User: The target is thiamine biosynthesis protein ThiS from Methylophaga.

Target sequence: MQIILNEKSEIFAKDMTLDEVLTQAQLNTGCFVAVVNGVVVPKTALQQYRLHEGDRIEILSPITGG

Starting antibody Fv, with heavy and light chains each numbered sequentially: VH: QVQLQQSGAELARPGASVKLSCKASGYTFTDDIMQWLKQRPGQGLEWIGAIYPKTGLTKFTQKFKDKATLTADKSSTTAYMQLSSLASEDSAVYYCARETDTRDGEMYWGQGTTLTVSS VL: QAVVTQESALTTSPGETVTLTCRSSTGAITGGNFVNWVQEKPDHLFTGLIGGTSSRMPGVPARFSGSLIGDKAALIITGAQTEDEAIYFCALQLVSSWVFGGGTKLTVL

Predicted complex (target, then binder):
């Protein structure tokens, strides 16, 4: 499975959850907002959110401007 | 049955290039990731890089970014690794390994190709 | 860069239970980290044993199991056999990459 994570194309196993991808990328620490294909995903849903080929994931920190 | 058939042993001179092949069968070649690894005598395995044949996307360790080139031919279901500017430290056994597209990321291994770089 | 560490060598006897461990320099191996286990036999015969930390690959004997123990991944061989004498590698899945451990030489006497 190829996805875009913070503007970079990455390769992961098919059927991975958003929580698993963020854990492997070490992006699951601190305060953050996860956005997939322009839609916010609540932190309570990360473990159930299944990713698909070509999904675009953005991890945004609500404390900083960039 | 899943099979990865690697090309035969190679003998090369320092400074030359070599292209190793990995013929895949028994699965959908474009769905799975092809991994490449190096094993020097008496040493462990080094991960070189991977190719996703569906898109042609490649990833490498920093050590191999300028040494290795990965390609895949969908029509022949064959992955290739070219090694350039060969030196004695490139003498090793090179493996291809299929990583399945499941969450388990199961790995199926080729038999290896021995490369000897000798002046 | 991540470094994966394994025991360099272990010795066991037929019928004993032996545990091989796999530790990451980047921190504890958790349920979101996937670890594979691979067996190397002569001559350079590599066979996948475990994928996804705990999933036994098809055809692998039931005496092989994978799990997390504390902050490490583990390969457990319950009732080791003489044919289990081999080198065992763990591999940690990272973003678009894998990091292999140095391998554990298992001797069965």
């Amino acid at each position: 499975m190829q996805i875009i994570l913070n503007e970079k194309s990455e390769i992961f196993a098919k059927d991975m959850t958003l929580d698993e991808v963020l854990t492997q990328a070490q992006l699951n620490t601190g305060c953050f907002v996860a956005v997939v294909n322009g839609v916010v995903v609540p932190k309570t849903a990360l473990q159930q959110y299944r990713l698909h080929e070509g999904d675009r994931i953005e991890i945004l920190s609500p404390i900083t401007g960039g | 049955q899943v099979q990865l058939q690697q090309s035969g042993a190679e003998l090369a001179r320092p400074g030359a290039s070599v292209k190793l092949s990995c013929k895949a069968s028994g699965y959908t070649f474009t769905d799975d990731i092809m991994q490449w690894l190096k094993q020097r005598p008496g040493q462990g395995l080094e991960w070189i890089g991977a190719i996703y044949p569906k898109t042609g996307l490649t990833k490498f360790t920093q050590k191999f970014k300028d040494k290795a080139t990965l390609t895949a031919d969908k029509s022949s279901t064959t992955a290739y690794m070219q090694l350039s500017s060969l030196a004695s430290e490139d003498s090793a056994v090179y493996y291809c390994a299929r990583e399945t597209d499941t969450r388990d990321g199961e790995m199926y291994w080729g038999q290896g190709t021995t490369l000897t770089v000798s002046s | 860069q991540a470094v994966v560490t394994q025991e360099s060598a272990l010795t066991t006897s037929p019928g004993e239970t032996v545990t091989l461990t796999c530790r990451s320099s980047t921190g504890a191996i958790t349920g979101g980290n996937f670890v594979n286990w691979v067996q190397e036999k002569p001559d350079h015969l590599f066979t996948g044993l475990i994928g996804g930390t705990s999933s036994r690959m098809p055809g692998v004997p039931a005496r092989f199991s994978g799990s997390l123990i504390g902050d490490k991944a583990a390969l457990i061989i319950t009732g080791a056999q003489t044919e289990d004498e081999a080198i065992y590698f763990c591999a940690l899945q990272l973003v678009s990459s894998w990091v292999f451990g140095g391998g554990t030489k298992l001797t069965v006497l």

All structures and outcomes here are computed predictions, judged at the binding interface, rather than measurements.

What happens with heavy Y52→L, heavy K59→T and light F34→G?

Expert: Heavy Y52 lies against target M1, Q2 and I11 and hydrogen-bonds to E53. Heavy K59 forms a salt bridge with target E10, and light F34 rests on target M16 and E20. The design comes out far behind the start in the prediction. The E53 bond and the salt bridge vanish, and the leucine and glycine only graze the target, probably because the smaller residues lack reach.

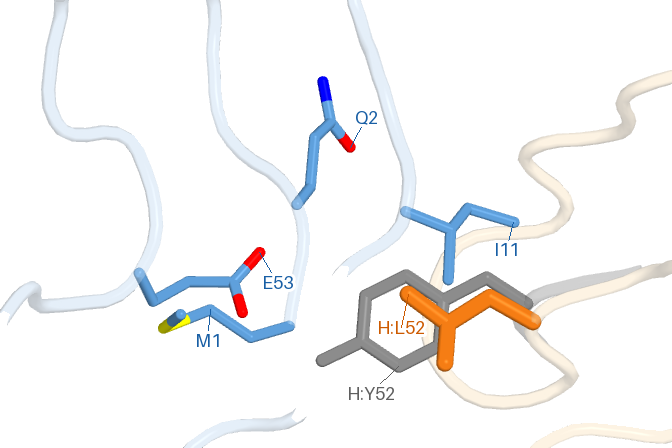
Heavy Y52→L, with the old side chain gray, the new one orange and target M1, Q2, I11 and E53 blue. Each close-up shows one of several predicted models, with close polar atoms joined by dashes; some don't hold up in repeat predictions, and the text doesn't count them.

User: What about heavy D101→Y with light S96→L?

Expert: Heavy D101 shares a backbone hydrogen bond with target K14, while light S96 bonds to target E10 and the I11 backbone. This is a large predicted loss against the start. No reliable pose emerges, though leucine's lack of a hydroxyl to donate a hydrogen bond may contribute.

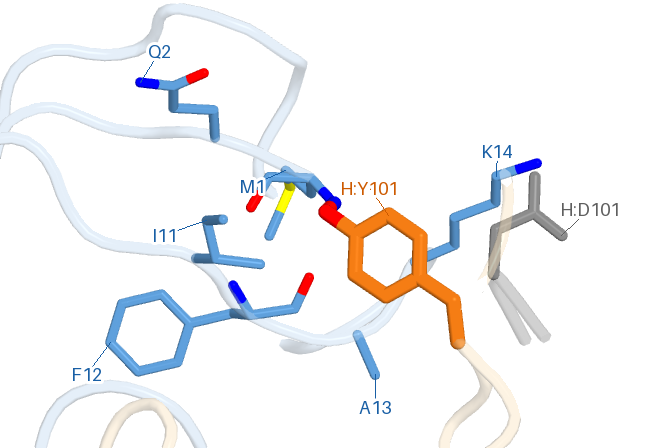
Heavy D101→Y near target M1, Q2 and I11 through K14.

User: And light G32→T, N33→Q and Q93→W?

Expert: Light G32 and N33 skim the target helix around T23, and light Q93 hydrogen-bonds to target Q24. The design is predicted to bind far worse than the start. Its placement is uncertain, so crowding of the helix by the larger residues is only a guess.

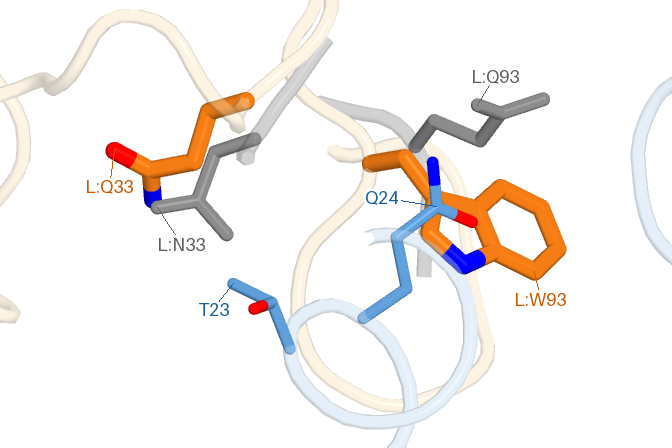
Light Q93→W and N33→Q beside target T23 and Q24.

User: How do heavy R103→Y and light V95→T fare?

Expert: Heavy R103 pairs with the negative charge of target E20 and bonds to the D15 backbone. Light V95 nestles among target E10, F12, Q24 and A25. The result is inferior to the start by the score. Threonine adds bonds to the target backbone at Q24 and A25, but tyrosine trades the salt bridge for a hydrogen bond, and heavy D101 loses its backbone bond to target K14. Those losses may outweigh the additions.

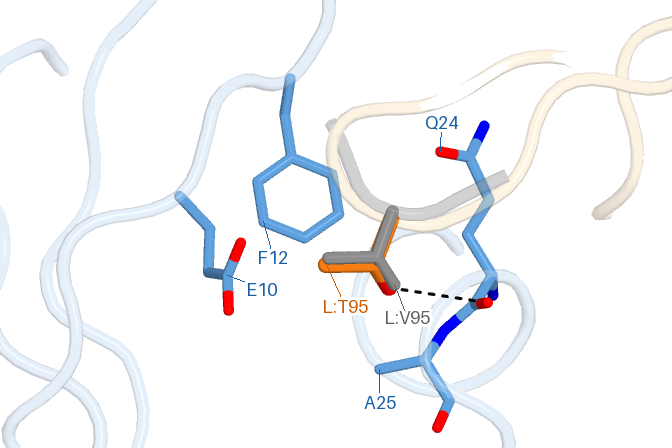
Light V95→T among target E10, F12, Q24 and A25.

User: What do heavy Y52→F and R103→P do?

Expert: Heavy Y52 hydrogen-bonds to target E53, and heavy R103 holds target D15 and E20. The design falls far behind the start in the prediction. Phenylalanine still covers target M1, Q2 and I11 but has no hydroxyl for E53, while proline merely brushes the target's A13 to D15 loop. Losing polar links at both sites is the likely cost.

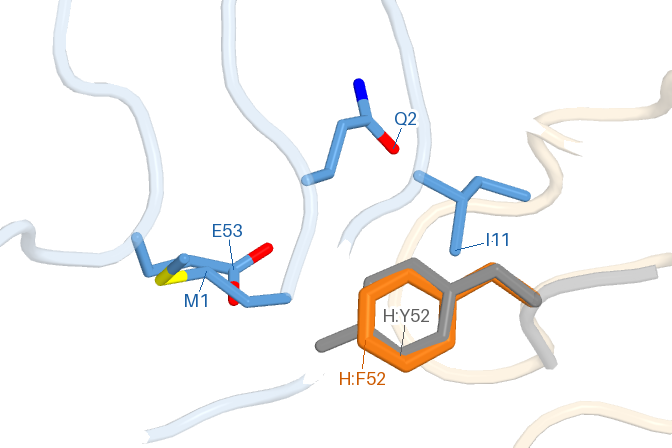
Heavy Y52→F with target M1, Q2, I11 and E53.

User: Suppose the replacements are heavy L57→D and light V95→A?

Expert: Heavy L57 lies across target Q2, S9 and I11, and light V95 meets target F12 and its surroundings. Predicted binding is much worse than at the start. There is no dependable pose to inspect, but both replacements remove nonpolar surface that plausibly suits target I11 and F12.

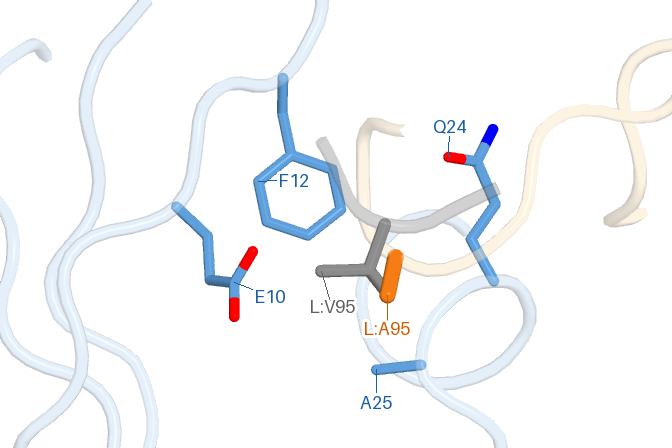
Light V95→A beside target E10, F12, Q24 and A25.

User: What of heavy K59→N, heavy D101→W and light Q93→N?

Expert: The original residues engage target S9 and E10, K14, and Q24, respectively. This is a predicted loss, so the start remains the best design so far. Tryptophan keeps the backbone bond to target K14 and spreads over I11 to A13, and light N93 still bonds to target Q24. However, heavy N59 makes no lasting contact, which suggests the missing salt bridge matters.

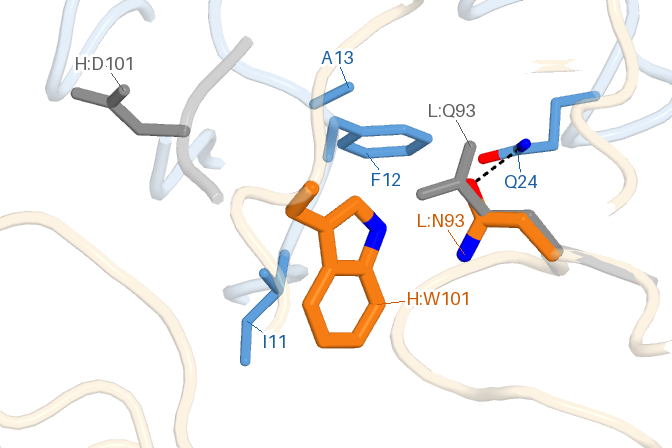
Heavy D101→W and light Q93→N near target I11, F12, A13 and Q24, with the old binder laid onto the new pose.

User: How about heavy T55→L and G105→S?

Expert: Heavy T55 hydrogen-bonds to target Q2, while heavy G105 has no consistent partner. The design comes out ahead in the prediction and becomes the best design so far, so both replacements carry forward. Leucine leans on target Q2 without the bond, and serine gains a hydrogen bond to target K14. Heavy I33 now reaches target F12 and A13, although heavy D101 loses its backbone bond to target K14. The added contacts along this stretch may explain the gain, but neither replacement can be credited alone.

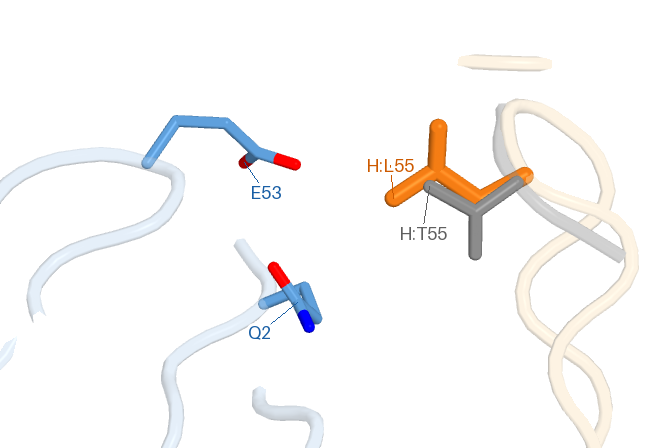
Heavy T55→L beside target Q2 and E53.

User: From there, what about heavy Y52→F, heavy T100→Y and light L94→I?

Expert: Heavy Y52 still bonds to target E53. Heavy T100 only brushes target A13, as light L94 does target F12 and Q24. By the score, this is far inferior to the best design so far. With no trustworthy pose, the contacts cannot tell whether the lost hydroxyl or the altered shapes are responsible.

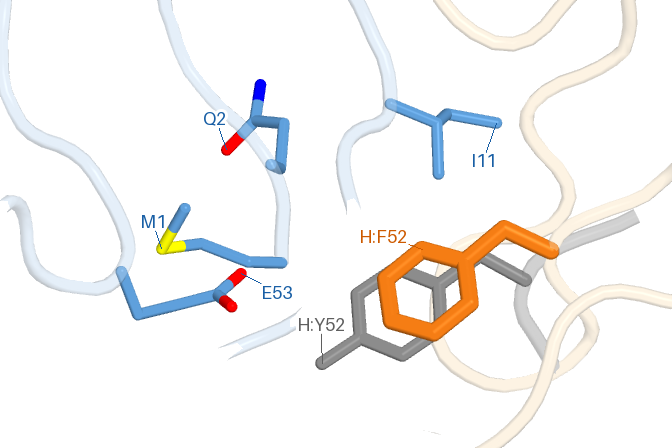
Heavy Y52→F near target M1, Q2, I11 and E53.

User: And heavy I33→L, heavy Y52→F and light L94→R?

Expert: Heavy I33 lines target I11 to A13, heavy Y52 covers target M1, Q2 and I11 while bonding to E53, and light L94 grazes target F12 and Q24. The predicted loss is large, and the binding arrangement is unresolved. The missing hydroxyl or a charge placed near target F12 could each contribute.

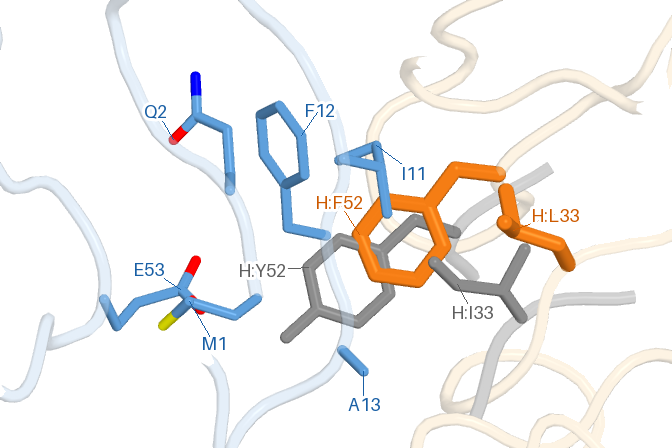
Heavy Y52→F and I33→L with target M1, Q2, I11 through A13, and E53.

User: What comes of heavy Y52→E, heavy L57→R and light F34→L?

Expert: Heavy Y52 and L57 both cover target Q2 and I11, and light F34 meets target K14, M16 and E20. The design is predicted to bind far worse. Its new contacts are uncertain, but charged groups probably make poor neighbours for nonpolar target I11.

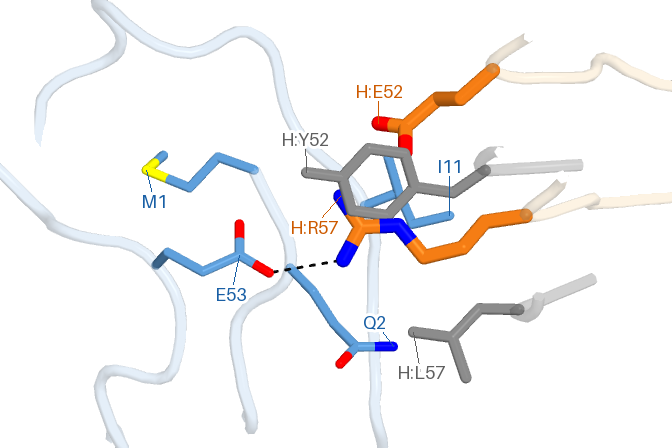
Heavy L57→R and Y52→E around target M1, Q2, I11 and E53.

User: How do light Q93→L and V95→A compare?

Expert: Light Q93 hydrogen-bonds to target K14 and Q24, and light V95 sits among target E10, F12, Q24 and A25. In the prediction, this lands far behind the best design so far. No convincing pose appears, possibly because leucine cannot make glutamine's side-chain bonds and alanine fills less space.

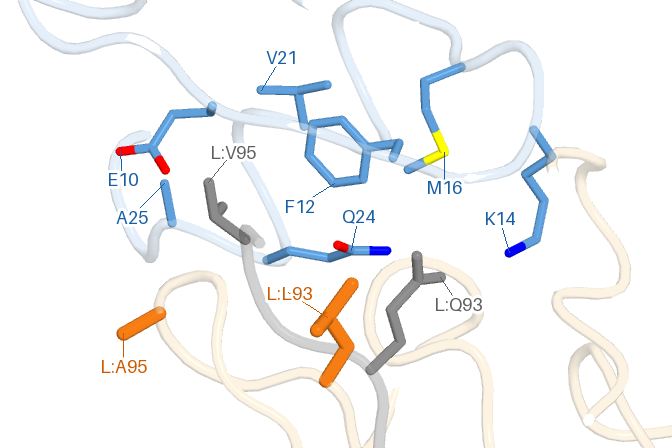
Light V95→A and Q93→L near target F12, K14, Q24 and A25, with the variant laid onto the earlier design's pose.

User: What about heavy L55→D and R103→S?

Expert: Heavy L55 touches target Q2, while heavy R103 spans target K14, D15 and E20. The outcome is a large predicted loss. Aspartate sits near the equally negative target E53, and serine only just reaches target D15. Repulsion together with a lost salt bridge is the likely explanation.

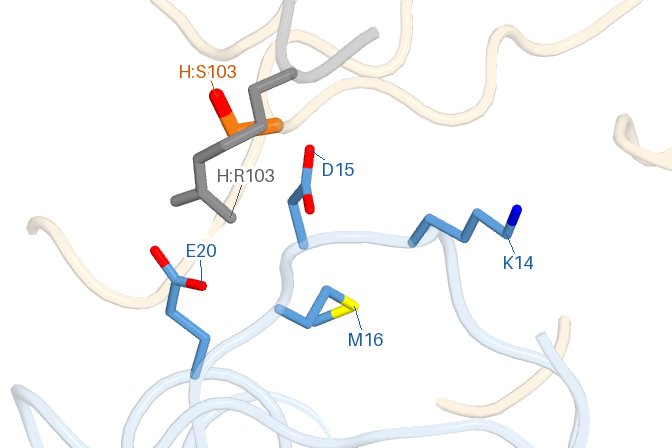
Heavy R103→S beside target K14, D15, M16 and E20.

User: And heavy L57→F with light F34→H?

Expert: Heavy L57 contacts target Q2 and I11, and light F34 contacts target K14, M16 and E20. This design is inferior by the score. Histidine gains hydrogen bonds to target E20 and Q24, but heavy F57 trades target Q2 for E10. Heavy I33 also loses target F12 and A13, and heavy Y52 loses target M1, suggesting a poorer overall fit.

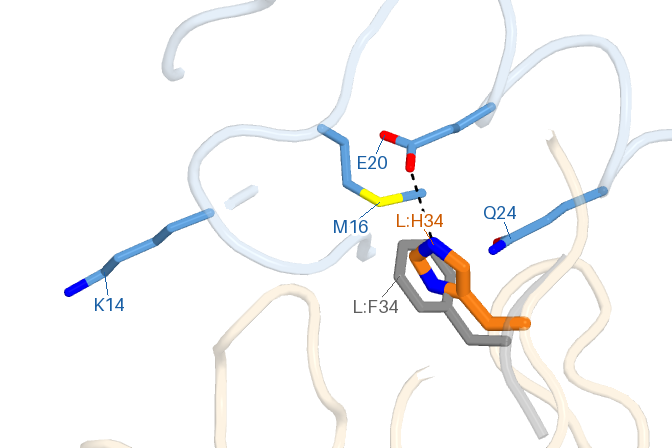
Light F34→H among target K14, M16, E20 and Q24.

User: What happens with heavy L57→M and light V95→W?

Expert: Heavy L57 rests on target Q2 and I11, and light V95 lies between the target's strand at F12 and its helix at A25. Predicted binding is far worse. The pose is unsettled, perhaps because tryptophan is too bulky for valine's space.

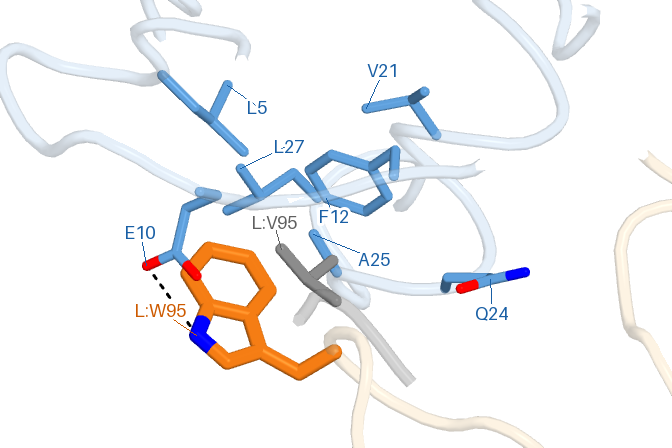
Light V95→W with target L5, E10, F12, V21, Q24, A25 and L27.

User: How about heavy L55→H, heavy S105→Q and light F34→R?

Expert: Heavy L55 touches target Q2, heavy S105 bonds to target K14, and light F34 lies on target K14, M16 and E20. This is a predicted gain, and all three replacements carry forward in the best design so far. Histidine keeps the target Q2 contact and bonds to E53, while heavy Y52 switches its bond from there to the target M1 backbone. Glutamine gives up the bond to target K14 and rests on A13. Arginine stays against target M16 and adds a salt bridge with E20. Better pairing with the target's acidic residues plausibly helps, though the contributions cannot be separated.

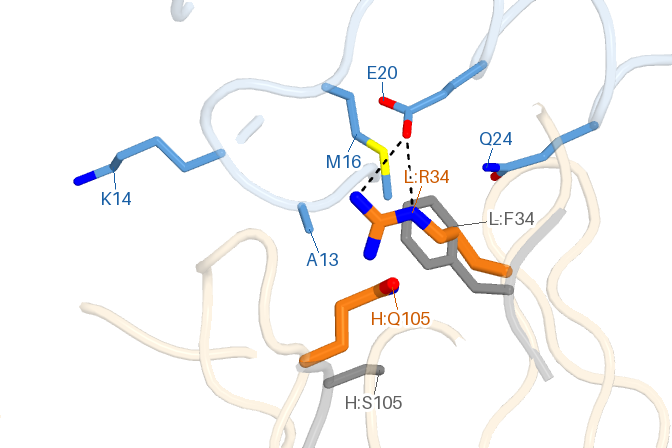
Light F34→R and heavy S105→Q near target A13, K14, M16, E20 and Q24.

User: On that design, what do heavy Y52→N and R103→Y do?

Expert: Heavy Y52 covers target M1, Q2 and I11, and heavy R103 links target D15 and E20. The design comes out far behind in the prediction. Asparagine offers only hydrogen bonding to target Q2, as tyrosine does to target E20. That seems a poor substitute for a broad ring contact and a salt bridge.

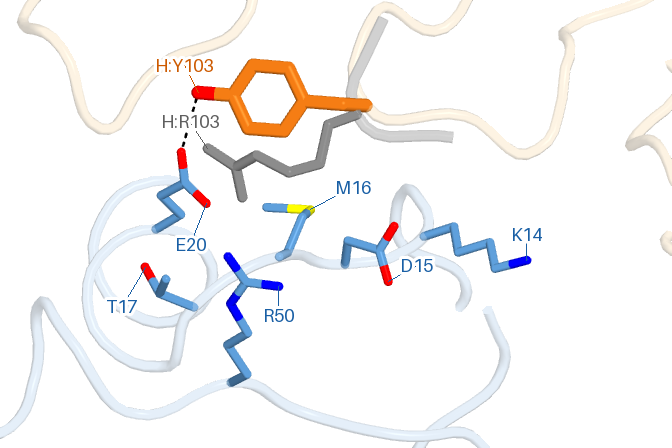
Heavy R103→Y beside target K14 through T17, E20 and R50.

User: And heavy H55→T with heavy L57→Q?

Expert: Heavy H55 touches target Q2 and bonds to E53, while heavy L57 covers target Q2, S9 and I11. The result is far inferior by the score. Glutamine adds hydrogen bonds to target Q2 and S9, but threonine hardly reaches the target, and heavy K59 loses its bond to target S9 and its close fit against E10. The new bonds apparently fail to repay those losses.

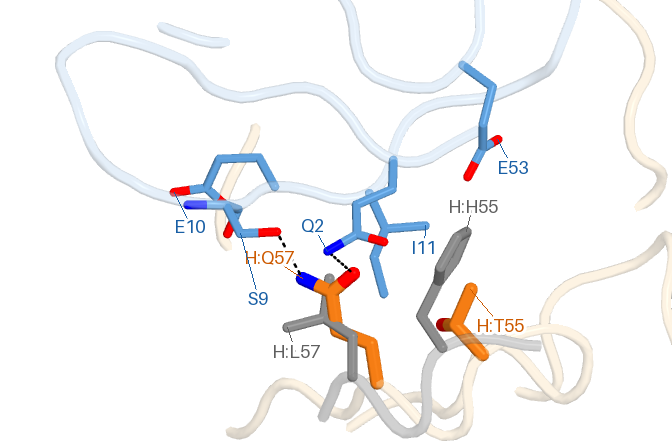
Heavy L57→Q and H55→T with target Q2, S9, E10, I11 and E53.

User: Which design is best overall?

Expert: It is the one carrying heavy T55→H, heavy G105→Q and light F34→R relative to the start. It is predicted to bind far better than the start, with moderate confidence in the modelled interface.

Its sequence: VH: QVQLQQSGAELARPGASVKLSCKASGYTFTDDIMQWLKQRPGQGLEWIGAIYPKHGLTKFTQKFKDKATLTADKSSTTAYMQLSSLASEDSAVYYCARETDTRDQEMYWGQGTTLTVSS VL: QAVVTQESALTTSPGETVTLTCRSSTGAITGGNRVNWVQEKPDHLFTGLIGGTSSRMPGVPARFSGSLIGDKAALIITGAQTEDEAIYFCALQLVSSWVFGGGTKLTVL

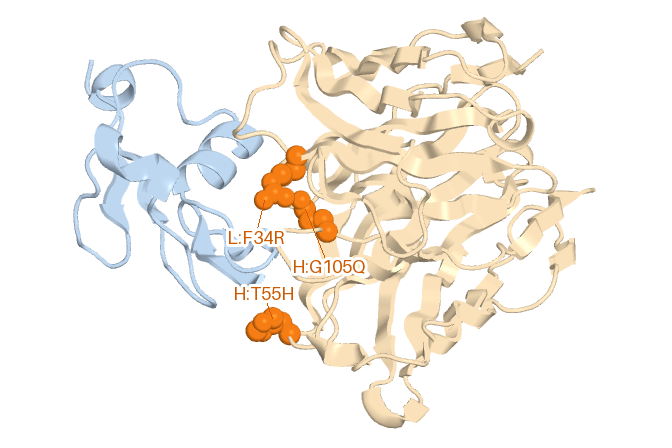
The whole final complex, with the target pale blue, the binder pale orange and the side chains that differ from the start as orange spheres.

User: What does this target want from a binder?

Expert: Replacements always come in groups here, so preferences at single positions are inferences. Over target M1, Q2 and I11, the predictions favor tyrosine at heavy 52, flanked by nonpolar heavy I33 and L57. Beside target F12 and A25, they favor a compact nonpolar side chain, as in light V95.

Around that core, they favor positive or hydrogen-bonding partners for the target's acidic residues: heavy K59 and light S96 for target E10, heavy R103 and light R34 for target E20, and heavy H55 for target E53. Heavy D101 bonds to the target backbone, while glutamines at heavy 105 and light 93 meet target A13 and Q24, respectively.

The predictions argue against removing the long positive side chains, placing an acid near target E53, putting charges at heavy 52 or 57, and shrinking or greatly enlarging light V95. They also give little support to adding hydrogen bonds at the expense of existing close contacts and salt bridges.